Interviewer: What is the target, and where does the binder sit?

Designer: It is a PPC domain-containing protein from the TACK group of archaea, possibly just one domain of it. The binder, a nanobody, is modelled against a site made mostly of strands, with a few loop residues. All structures and binding outcomes here are computational estimates, and none has been measured.

Interviewer: The target sequence is: MRFLESKLGRTFLVRLEHESDLLNSIKKIAEERGIQTAQFFAIGAVKKAAFSFYDQRAKKYIQEEVRGELELLSCLGNISKMEGKTIVHAHVALSDSRGKFYGGHLTEGTVVFAGEVSMTELMGPSLERKFDEVTGLNLFDL

The starting nanobody is: QVQLQESGGGLVQPGGSLRLSCAASGTVIKENSMGWYRQAPGKERELVASIGYDGILIYAESVEGRFTISRDNVKNTLYLQMNSLKPEDTAMYYCRDFDTGSWGQGTQVTVSS

Predicted structure:
Amino acid sequence: MRFLESKLGRTFLVRLEHESDLLNSIKKIAEERGIQTAQFFAIGAVKKAAFSFYDQRAKKYIQEEVRGELELLSCLGNISKMEGKTIVHAHVALSDSRGKFYGGHLTEGTVVFAGEVSMTELMGPSLERKFDEVTGLNLFDL
Amino acid sequence: QVQLQESGGGLVQPGGSLRLSCAASGTVIKENSMGWYRQAPGKERELVASIGYDGILIYAESVEGRFTISRDNVKNTLYLQMNSLKPEDTAMYYCRDFDTGSWGQGTQVTVSS
């Protein structure tokens, strides 16, 4: 097990814009505030969800979209850096009016109806991601 | 200013192949996440495939195994190799730079006998 110790920094409570993209909005929060490393969660409702599943054998994502009114039960994730870029890594859980659950790795294409984000900056050494050959994913470089 | 120009569309029979190109200027595609979207008549635009600046691949379920996204960083060009084409693949195909939010003008792909 590899770890990095951090301390809490600034906390931001953000109301997302109606019909904004969930992933891009979270990225924008971090970039506009100069946040290098953070943890966040979001709740709300969406008009459409886009998320993916990682095929561990093929080492690629397969995307699914669900249209319609969905509750955003959770959007859990972190902010890190890779080669100077802000990386938003998040998973979502959603439900429809009949209680069916959806979710996966958050991708662009999730359209916010109403959304509220709590983002906490993590202070200390910067957290970078690096490509991991075993998984085919960009993991914390710890 | 970012400009994205698609090419390579056309009319093709079912089972055929096409290779789409997206020439980029005013941006460096190696440093950005890039993708292909498509829009069929009467439908909303949907993701076809994307390649992250980090090399991570995403494919729509409907094209997985038939389409391959790639890029040539020297030519600053994004590609979509489309094999085993079906009538359902008929659409206008758009190149997108996710980092800048830019779109190309699109190239038409028509699959019919």
């Amino acid at each position: 097990m590899r770890f990095l110790e951090s301390k809490l920094g600034r906390t931001f409570l953000v109301r997302l814009e109606h019909e904004s993209d969930l992933l891009n909005s979270i990225k924008k929060i971090a970039e506009e505030r100069g946040i290098q490393t953070a943890q966040f969660f979001a709740i709300g409702a969406v008009k459409k969800a886009a998320f993916s599943f990682y095929d561990q054998r093929a080492k690629k994502y397969i995307q699914e979209e669900v249209r319609g009114e969905l509750e955003l039960l959770s959007c859990l994730g972190n902010i890190s850096k890779m080669e100077g870029k802000t990386i938003v890594h998040a998973h979502v859980a959603l439900s429809d009016s009949r209680g069916k659950f959806y979710g996966g790795h958050l991708t662009e294409g999730t359209v916010v109806f109403a959304g509220e984000v709590s983002m906490t900056e993590l202070m200390g050494p910067s957290l970078e991601r690096k490509f991991d050959e075993v998984t085919g994913l960009n993991l914390f470089d710890l | 200013q970012v400009q994205l120009q698609e090419s390579g569309g056309g009319l093709v029979q079912p089972g055929g192949s096409l290779r789409l190109s997206c020439a980029a200027s005013g941006t460096v595609i190696k440093e950005n996440s890039m993708g292909w979207y498509r829009q069929a008549p009467g439908k909303e635009r949907e993701l076809v495939a994307s390649i992250g600046y980090d090399g991570i691949l995403i494919y729509a379920e409907s094209v997985e195994g038939r389409f391959t996204i790639s890029r040539d960083n020297v030519k600053n060009t994004l590609y979509l190799q489309m094999n085993s084409l079906k009538p359902e693949d008929t659409a206008m195909y758009y190149c997108r730079d996710f980092d800048t939010g830019s779109w190309g003008q699109g190239t038409q792909v028509t699959v019919s006998s």

How do we refer to positions?

Designer: Sequentially along each chain, without an antibody numbering scheme. Edits are always in the nanobody, and each mutant is built on and compared with the incumbent, the best design so far.

Interviewer: Does p.Asp54Asn/p.Arg96Ile improve binding, or is it a liability?

Designer: It's predicted to be a serious liability. In the starting design, Asp54 in CDR2 rests against target Met82 and hydrogen-bonds to target Asn138, while Arg96 in CDR3 forms a salt bridge with target Glu108. Both charges go, and the mutant has no reliable pose, so I can't apportion blame.

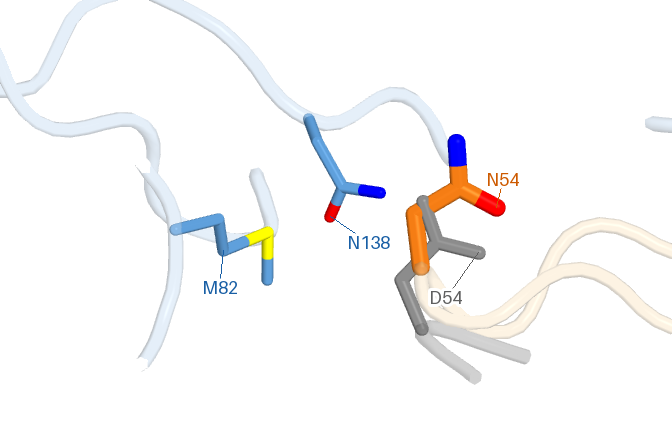
The p.Asp54Asn edit, laid onto the earlier pose near target Met82 and Asn138, with old side chain gray, new orange and target residues blue. The close-ups each come from a single predicted structure, whose polar contacts are dashed; the description keeps to bonds found in a majority of the models.

Interviewer: Does p.Leu57Phe/p.Phe98Tyr bind more tightly or more loosely than the incumbent?

Designer: Neither; it's expected to bind about as well. CDR2 residue 57 keeps its backbone hydrogen bond with target Tyr61, and CDR3 residue 98 still lies against target Glu108. With those contacts preserved, the starting design stays.

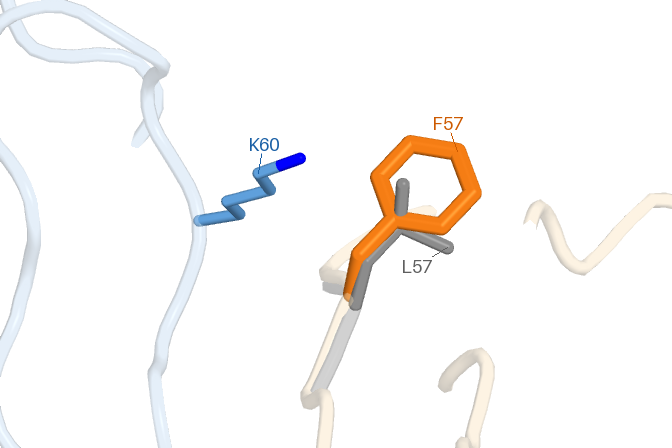
The p.Leu57Phe edit beside target Lys60.

Interviewer: Is p.Phe98Lys better, worse or the same?

Designer: Better, by prediction, and it becomes the incumbent. A positive side chain plausibly suits target Glu108 more than an aromatic ring does. Yet the lysine only grazes that residue, and binder Tyr53 loses contact with target Met82, so the contacts alone don't explain the gain.

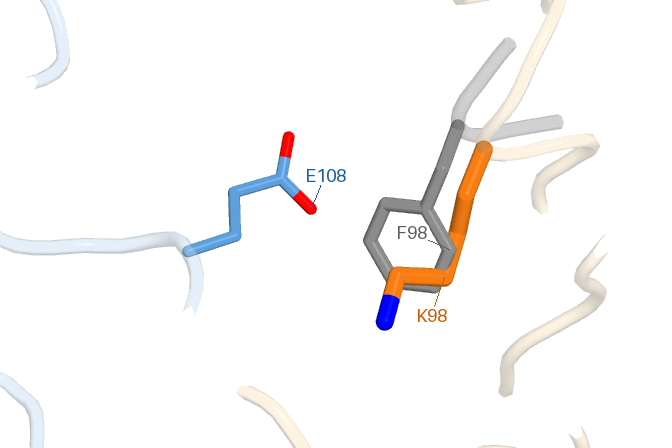
The p.Phe98Lys edit beside target Glu108.

Interviewer: Does p.Glu31Asp/p.Tyr53Phe bind more tightly than the incumbent?

Designer: Yes, in the model, and both edits carry forward. Residue 31 in CDR1 keeps its backbone hydrogen bond to target Lys85. In CDR2, Phe53 touches target Lys85 and Ile87 as the tyrosine does, and also reaches Met82. Dropping the hydroxyl may suit this greasy patch, though neither edit is isolated.

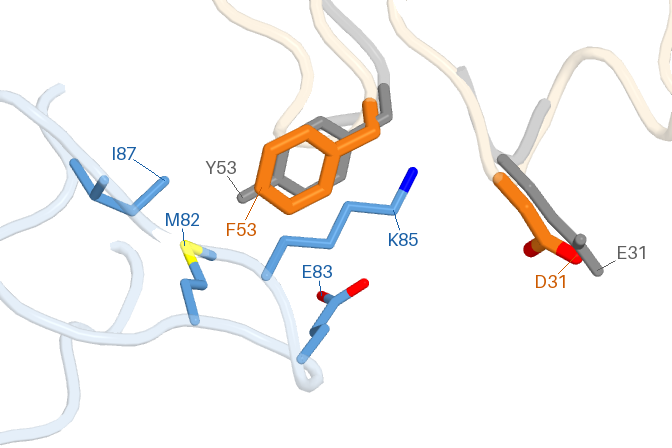
The p.Tyr53Phe and p.Glu31Asp edits with target Met82, Lys85 and Ile87.

Interviewer: Is p.Phe53Tyr/p.Ile58Ala an improvement or a liability?

Designer: A large predicted liability. Tyr53 again misses target Met82, and in CDR2 the small Ala58 hardly reaches target Tyr61, which the isoleucine packs against. Either loss of hydrophobic contact could be responsible.

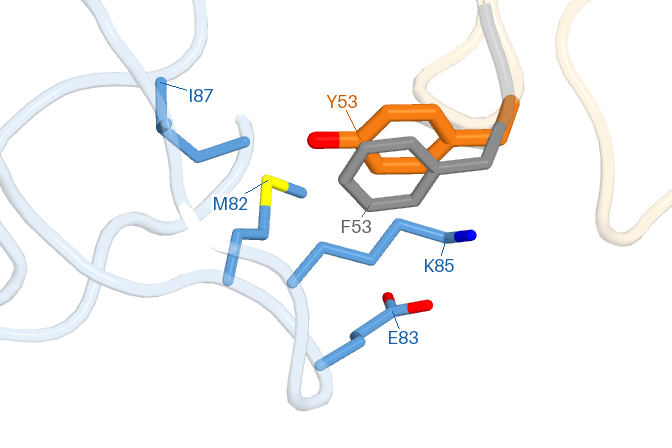
The p.Phe53Tyr edit with target Met82, Lys85 and Ile87.

Interviewer: Does p.Ile56Glu/p.Gly101Glu tighten or loosen binding?

Designer: It's computed to tighten it, making this the incumbent. Glu56 in CDR2 lies against target Tyr61, as the isoleucine does. Glu101 in CDR3 replaces a glycine with no steady contact and puts a negative charge near target Glu108, normally unfavorable. However, binder Lys98 now forms a salt bridge with that same glutamate. That may help, but I can't credit either edit alone.

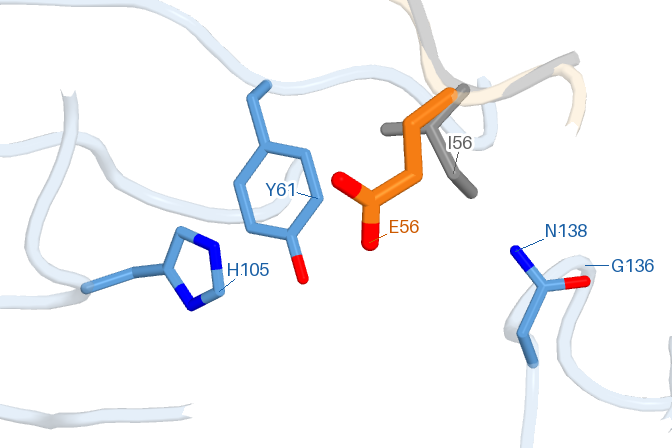
The p.Ile56Glu edit with target Tyr61, His105 and Asn138.

Interviewer: How does p.Leu57Ile/p.Asp99Asn compare: better, worse or the same?

Designer: Far worse, the prediction says. Ile57 keeps the backbone bond to target Tyr61 but loses the packing that leucine now makes on target Lys60. In CDR3, neutral Asn99 gives up the aspartate's salt bridge with target Lys85, a plausible source of the drop.

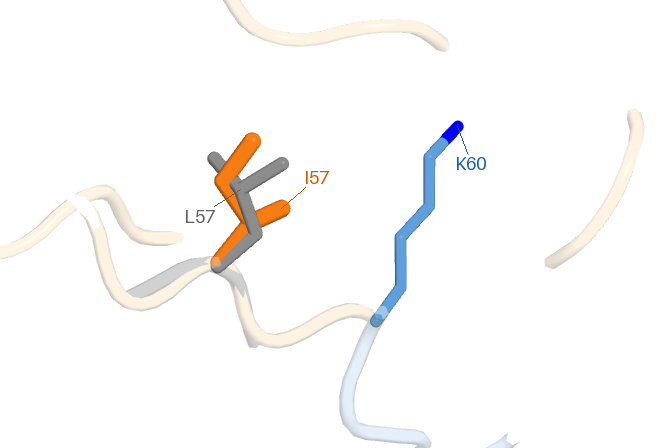
The p.Leu57Ile edit beside target Lys60.

Interviewer: Does p.Tyr59Asn/p.Asp99Glu bind more tightly?

Designer: No; predicted binding is weaker. Asn59 in CDR2 retains the backbone bonds to target Tyr61 and Gln63 but loses the ring's packing on target Lys60, as does binder Glu64. Glu99 merely brushes target Lys27 and Lys85. Keeping the charge doesn't keep the salt bridge, perhaps because the side chain is too long.

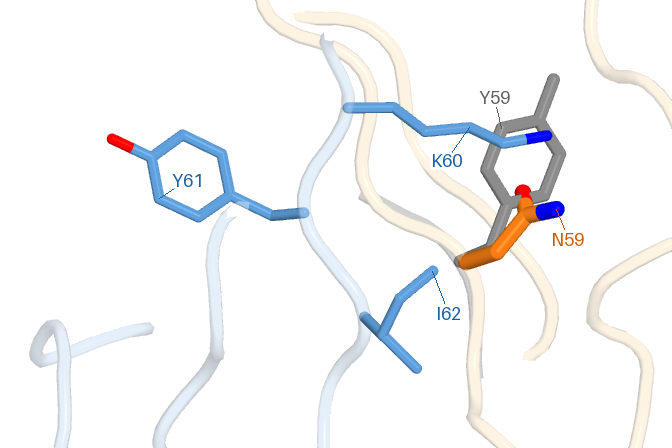
The p.Tyr59Asn edit with target Lys60, Tyr61 and Ile62.

Interviewer: Does p.Asp31Ser/p.Tyr59Phe help or hurt?

Designer: Neither; it's modelled as neutral, so the incumbent stays. Ser31 keeps the backbone bond to target Lys85, and Phe59 keeps both its backbone bonds and the packing on target Lys60. The hydroxyl at 59 seems dispensable.

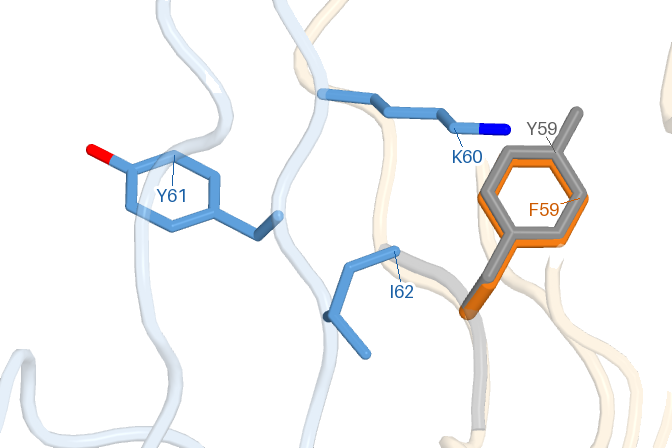
The p.Tyr59Phe edit with target Lys60, Tyr61 and Ile62.

Interviewer: Does p.Glu56Ala bind more tightly or more loosely?

Designer: More loosely, by prediction. Alanine loses the contact with target Tyr61, and the salt bridge from binder Lys98 to target Glu108 also disappears. This single edit shows that the glutamate contributes, though it doesn't separate reach from charge.

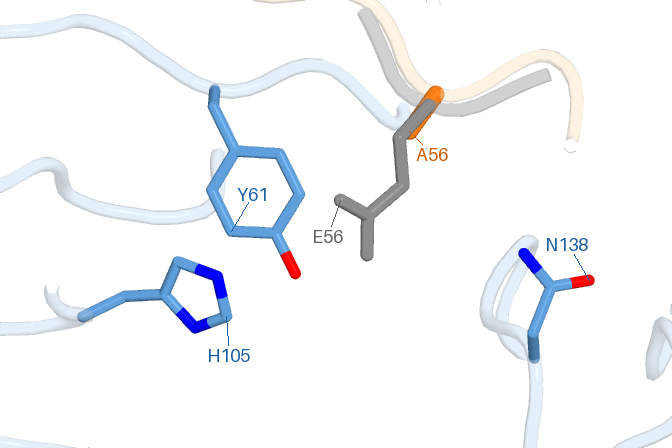
The p.Glu56Ala edit with target Tyr61, His105 and Asn138.

Interviewer: Is p.Asp31Tyr/p.Ile58Leu better, worse or the same?

Designer: About the same in the model, and it isn't adopted. Tyr31 preserves the backbone bond to target Lys85. Leu58 extends the packing from target Tyr61 to Gln63 and Thr107, but binder Lys98 loses its salt bridge. Those changes may offset each other.

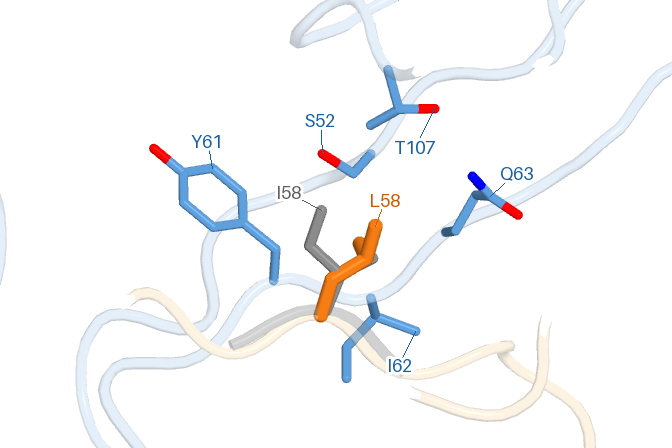
The p.Ile58Leu edit with target Tyr61, Gln63 and Thr107.

Interviewer: Is binding tighter with p.Phe53Tyr/p.Glu56Arg?

Designer: No, it's expected to be much weaker. Tyr53 once more lacks the contact with target Met82. Arg56 still lies against target Tyr61 but reverses the charge, so both edits are suspects.

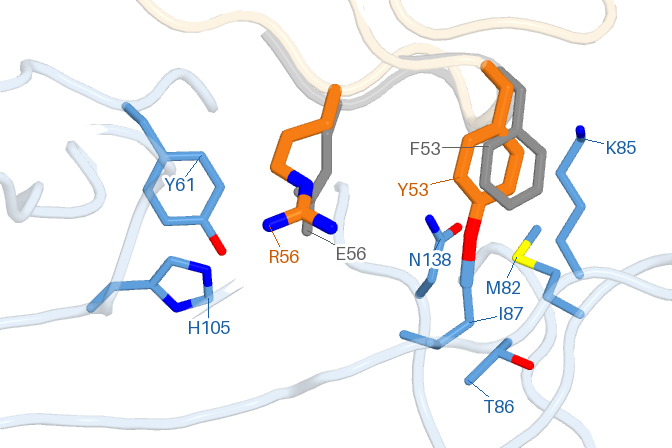
The p.Phe53Tyr and p.Glu56Arg edits with target Tyr61, Met82, Lys85 and Ile87.

Interviewer: Does p.Leu57Asn/p.Tyr59Trp improve binding, or is it a liability?

Designer: It's a major liability in the prediction. Trp59 keeps the tyrosine's contacts, but Asn57 loses both its packing on target Lys60 and its backbone bond with target Tyr61. In the framework, binder Glu61 also loses a backbone bond to target Gln63. I infer that the pairing along this strand is disturbed, by either edit or both.

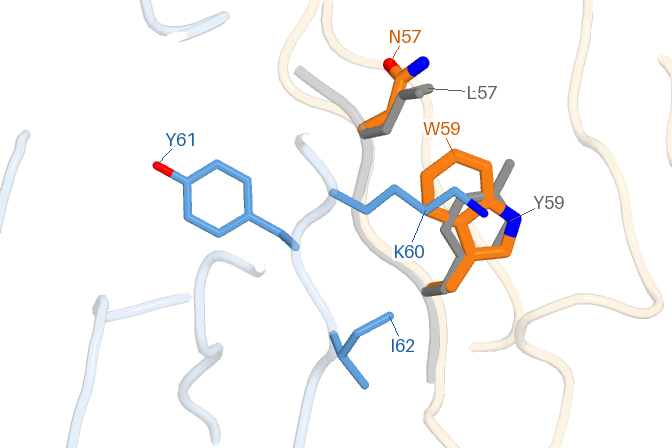
The p.Tyr59Trp and p.Leu57Asn edits with target Lys60, Tyr61 and Ile62.

Interviewer: Is p.Asp31Phe/p.Phe53Leu a tighter or looser binder?

Designer: Much looser, as computed. Phe31 keeps the backbone bond to target Lys85. Leu53 gains a backbone bond to target Asn138 but no longer reaches target Ile87. Next door, binder Asp54 loses its side-chain bond and packing with that asparagine and comes near the like-charged target Glu83. The ring at 53 may help position this loop.

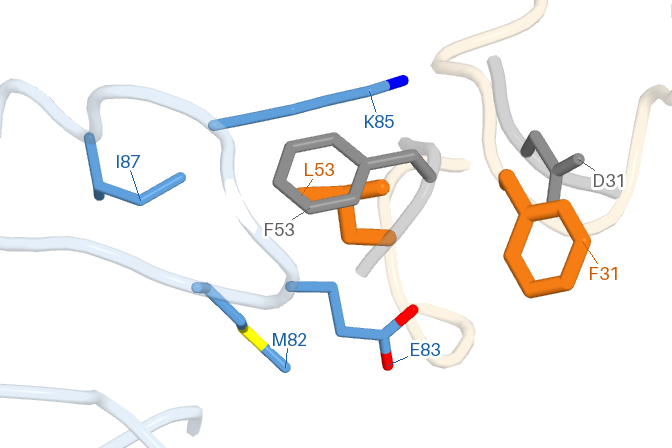
The p.Phe53Leu and p.Asp31Phe edits with target Met82, Glu83, Lys85 and Ile87.

Interviewer: Is p.Glu56Arg/p.Lys98Phe better, worse or the same?

Designer: Far worse, by prediction. Here Arg56 makes no lasting contact, losing target Tyr61, while Phe98 trades the salt bridge with target Glu108 for packing. Binder Glu61 also loses its backbone bond to target Gln63. The result fits the earlier preference for lysine at 98, without isolating it.

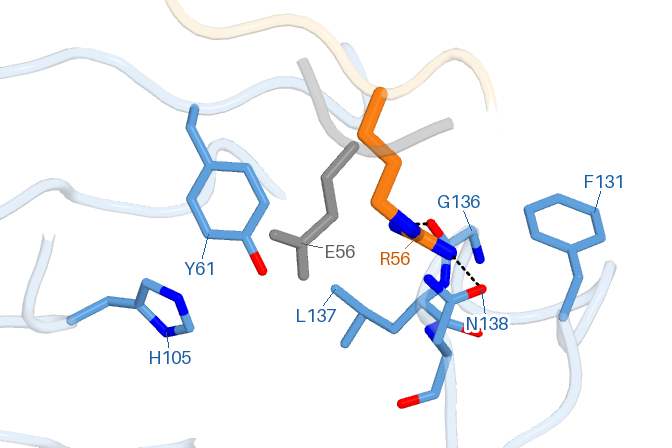
The p.Glu56Arg edit with target Tyr61, His105 and Asn138.

Interviewer: Does p.Asp31Gly/p.Glu56Arg bind more tightly than the incumbent?

Designer: No; modelled binding is weaker. Gly31 keeps its bond to target Lys85 and Arg56 touches target Tyr61, but binder Lys98 loses its salt bridge. Since position 31 tolerates serine and tyrosine, I suspect the arginine, although glycine's flexibility could also cost something.

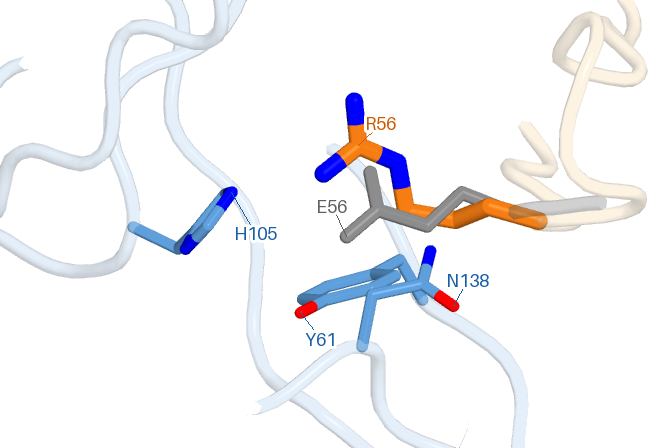
The p.Glu56Arg edit near target Tyr61, His105 and Asn138.

Interviewer: Is p.Asp54Glu/p.Arg96Thr a gain or a liability?

Designer: A predicted liability. Glu54 keeps its packing on target Met82 and Asn138 and its backbone bond to the latter, but loses the side-chain hydrogen bond. Thr96 gives up the salt bridge with target Glu108. Either loss could account for the decline.

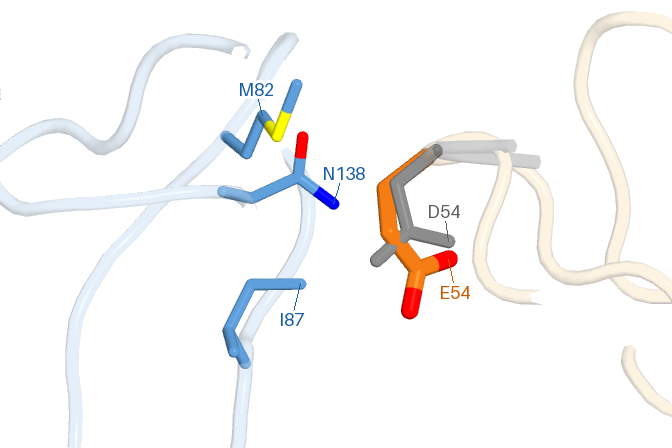
The p.Asp54Glu edit with target Met82, Ile87 and Asn138.

Interviewer: Does p.Phe53Ser/p.Asp99Glu bind more tightly or more loosely?

Designer: Far more loosely, in the model. Small, polar Ser53 touches only target Lys85, abandoning Met82 and Ile87. Glu99 again fails to bridge to target Lys85, so hydrophobic packing and a charge pair vanish together.

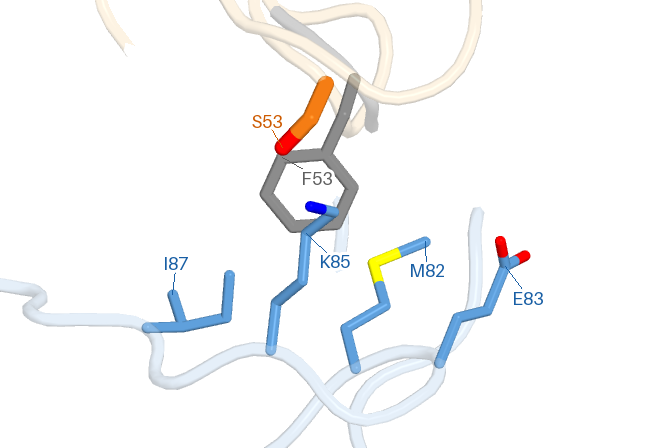
The p.Phe53Ser edit with target Met82, Lys85 and Ile87.

Interviewer: Which design comes out best overall?

Designer: The incumbent carrying p.Glu31Asp/p.Tyr53Phe/p.Ile56Glu/p.Phe98Lys/p.Gly101Glu. It's predicted to bind far better than the start, with a confidently modelled interface.

Its sequence is: QVQLQESGGGLVQPGGSLRLSCAASGTVIKDNSMGWYRQAPGKERELVASIGFDGELIYAESVEGRFTISRDNVKNTLYLQMNSLKPEDTAMYYCRDKDTESWGQGTQVTVSS

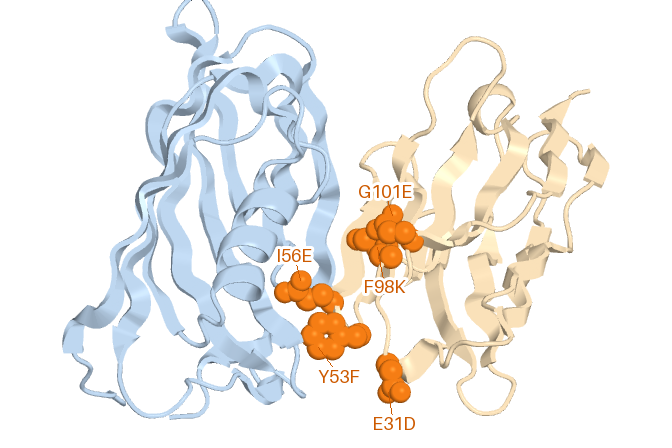
The whole final complex, target pale blue and binder pale orange, with side chains that differ from the start as orange spheres.

Interviewer: What does this target want from a binder?

Designer: The predictions favor a CDR2 that pairs backbone to backbone with target Tyr61 and Gln63, through binder residues 57 and 59. Side chains reinforce that pairing: glutamate at 56 and isoleucine or leucine at 58 against target Tyr61, and leucine at 57 and tyrosine or phenylalanine at 59 against target Lys60. They also favor phenylalanine at 53, spanning target Met82, Lys85 and Ile87, and aspartate at 54 for target Asn138.

In CDR3, they favor complementary charges: Arg96 and Lys98 facing target Glu108, and the short Asp99 facing target Lys85. Binder position 31 bonds through its backbone and looks permissive. The framework's salt bridges, from Glu44 and Glu64 to target Arg67 and Lys60 respectively, go untested.

The predictions argue against shrinking 53, 56 or 58, a hydroxyl at 53, arginine at 56, asparagine at 57 or 59, removing the charge at 96, and lengthening or neutralizing either aspartate at 54 or 99. Most of those warnings come from paired edits, so the individual blame remains an inference.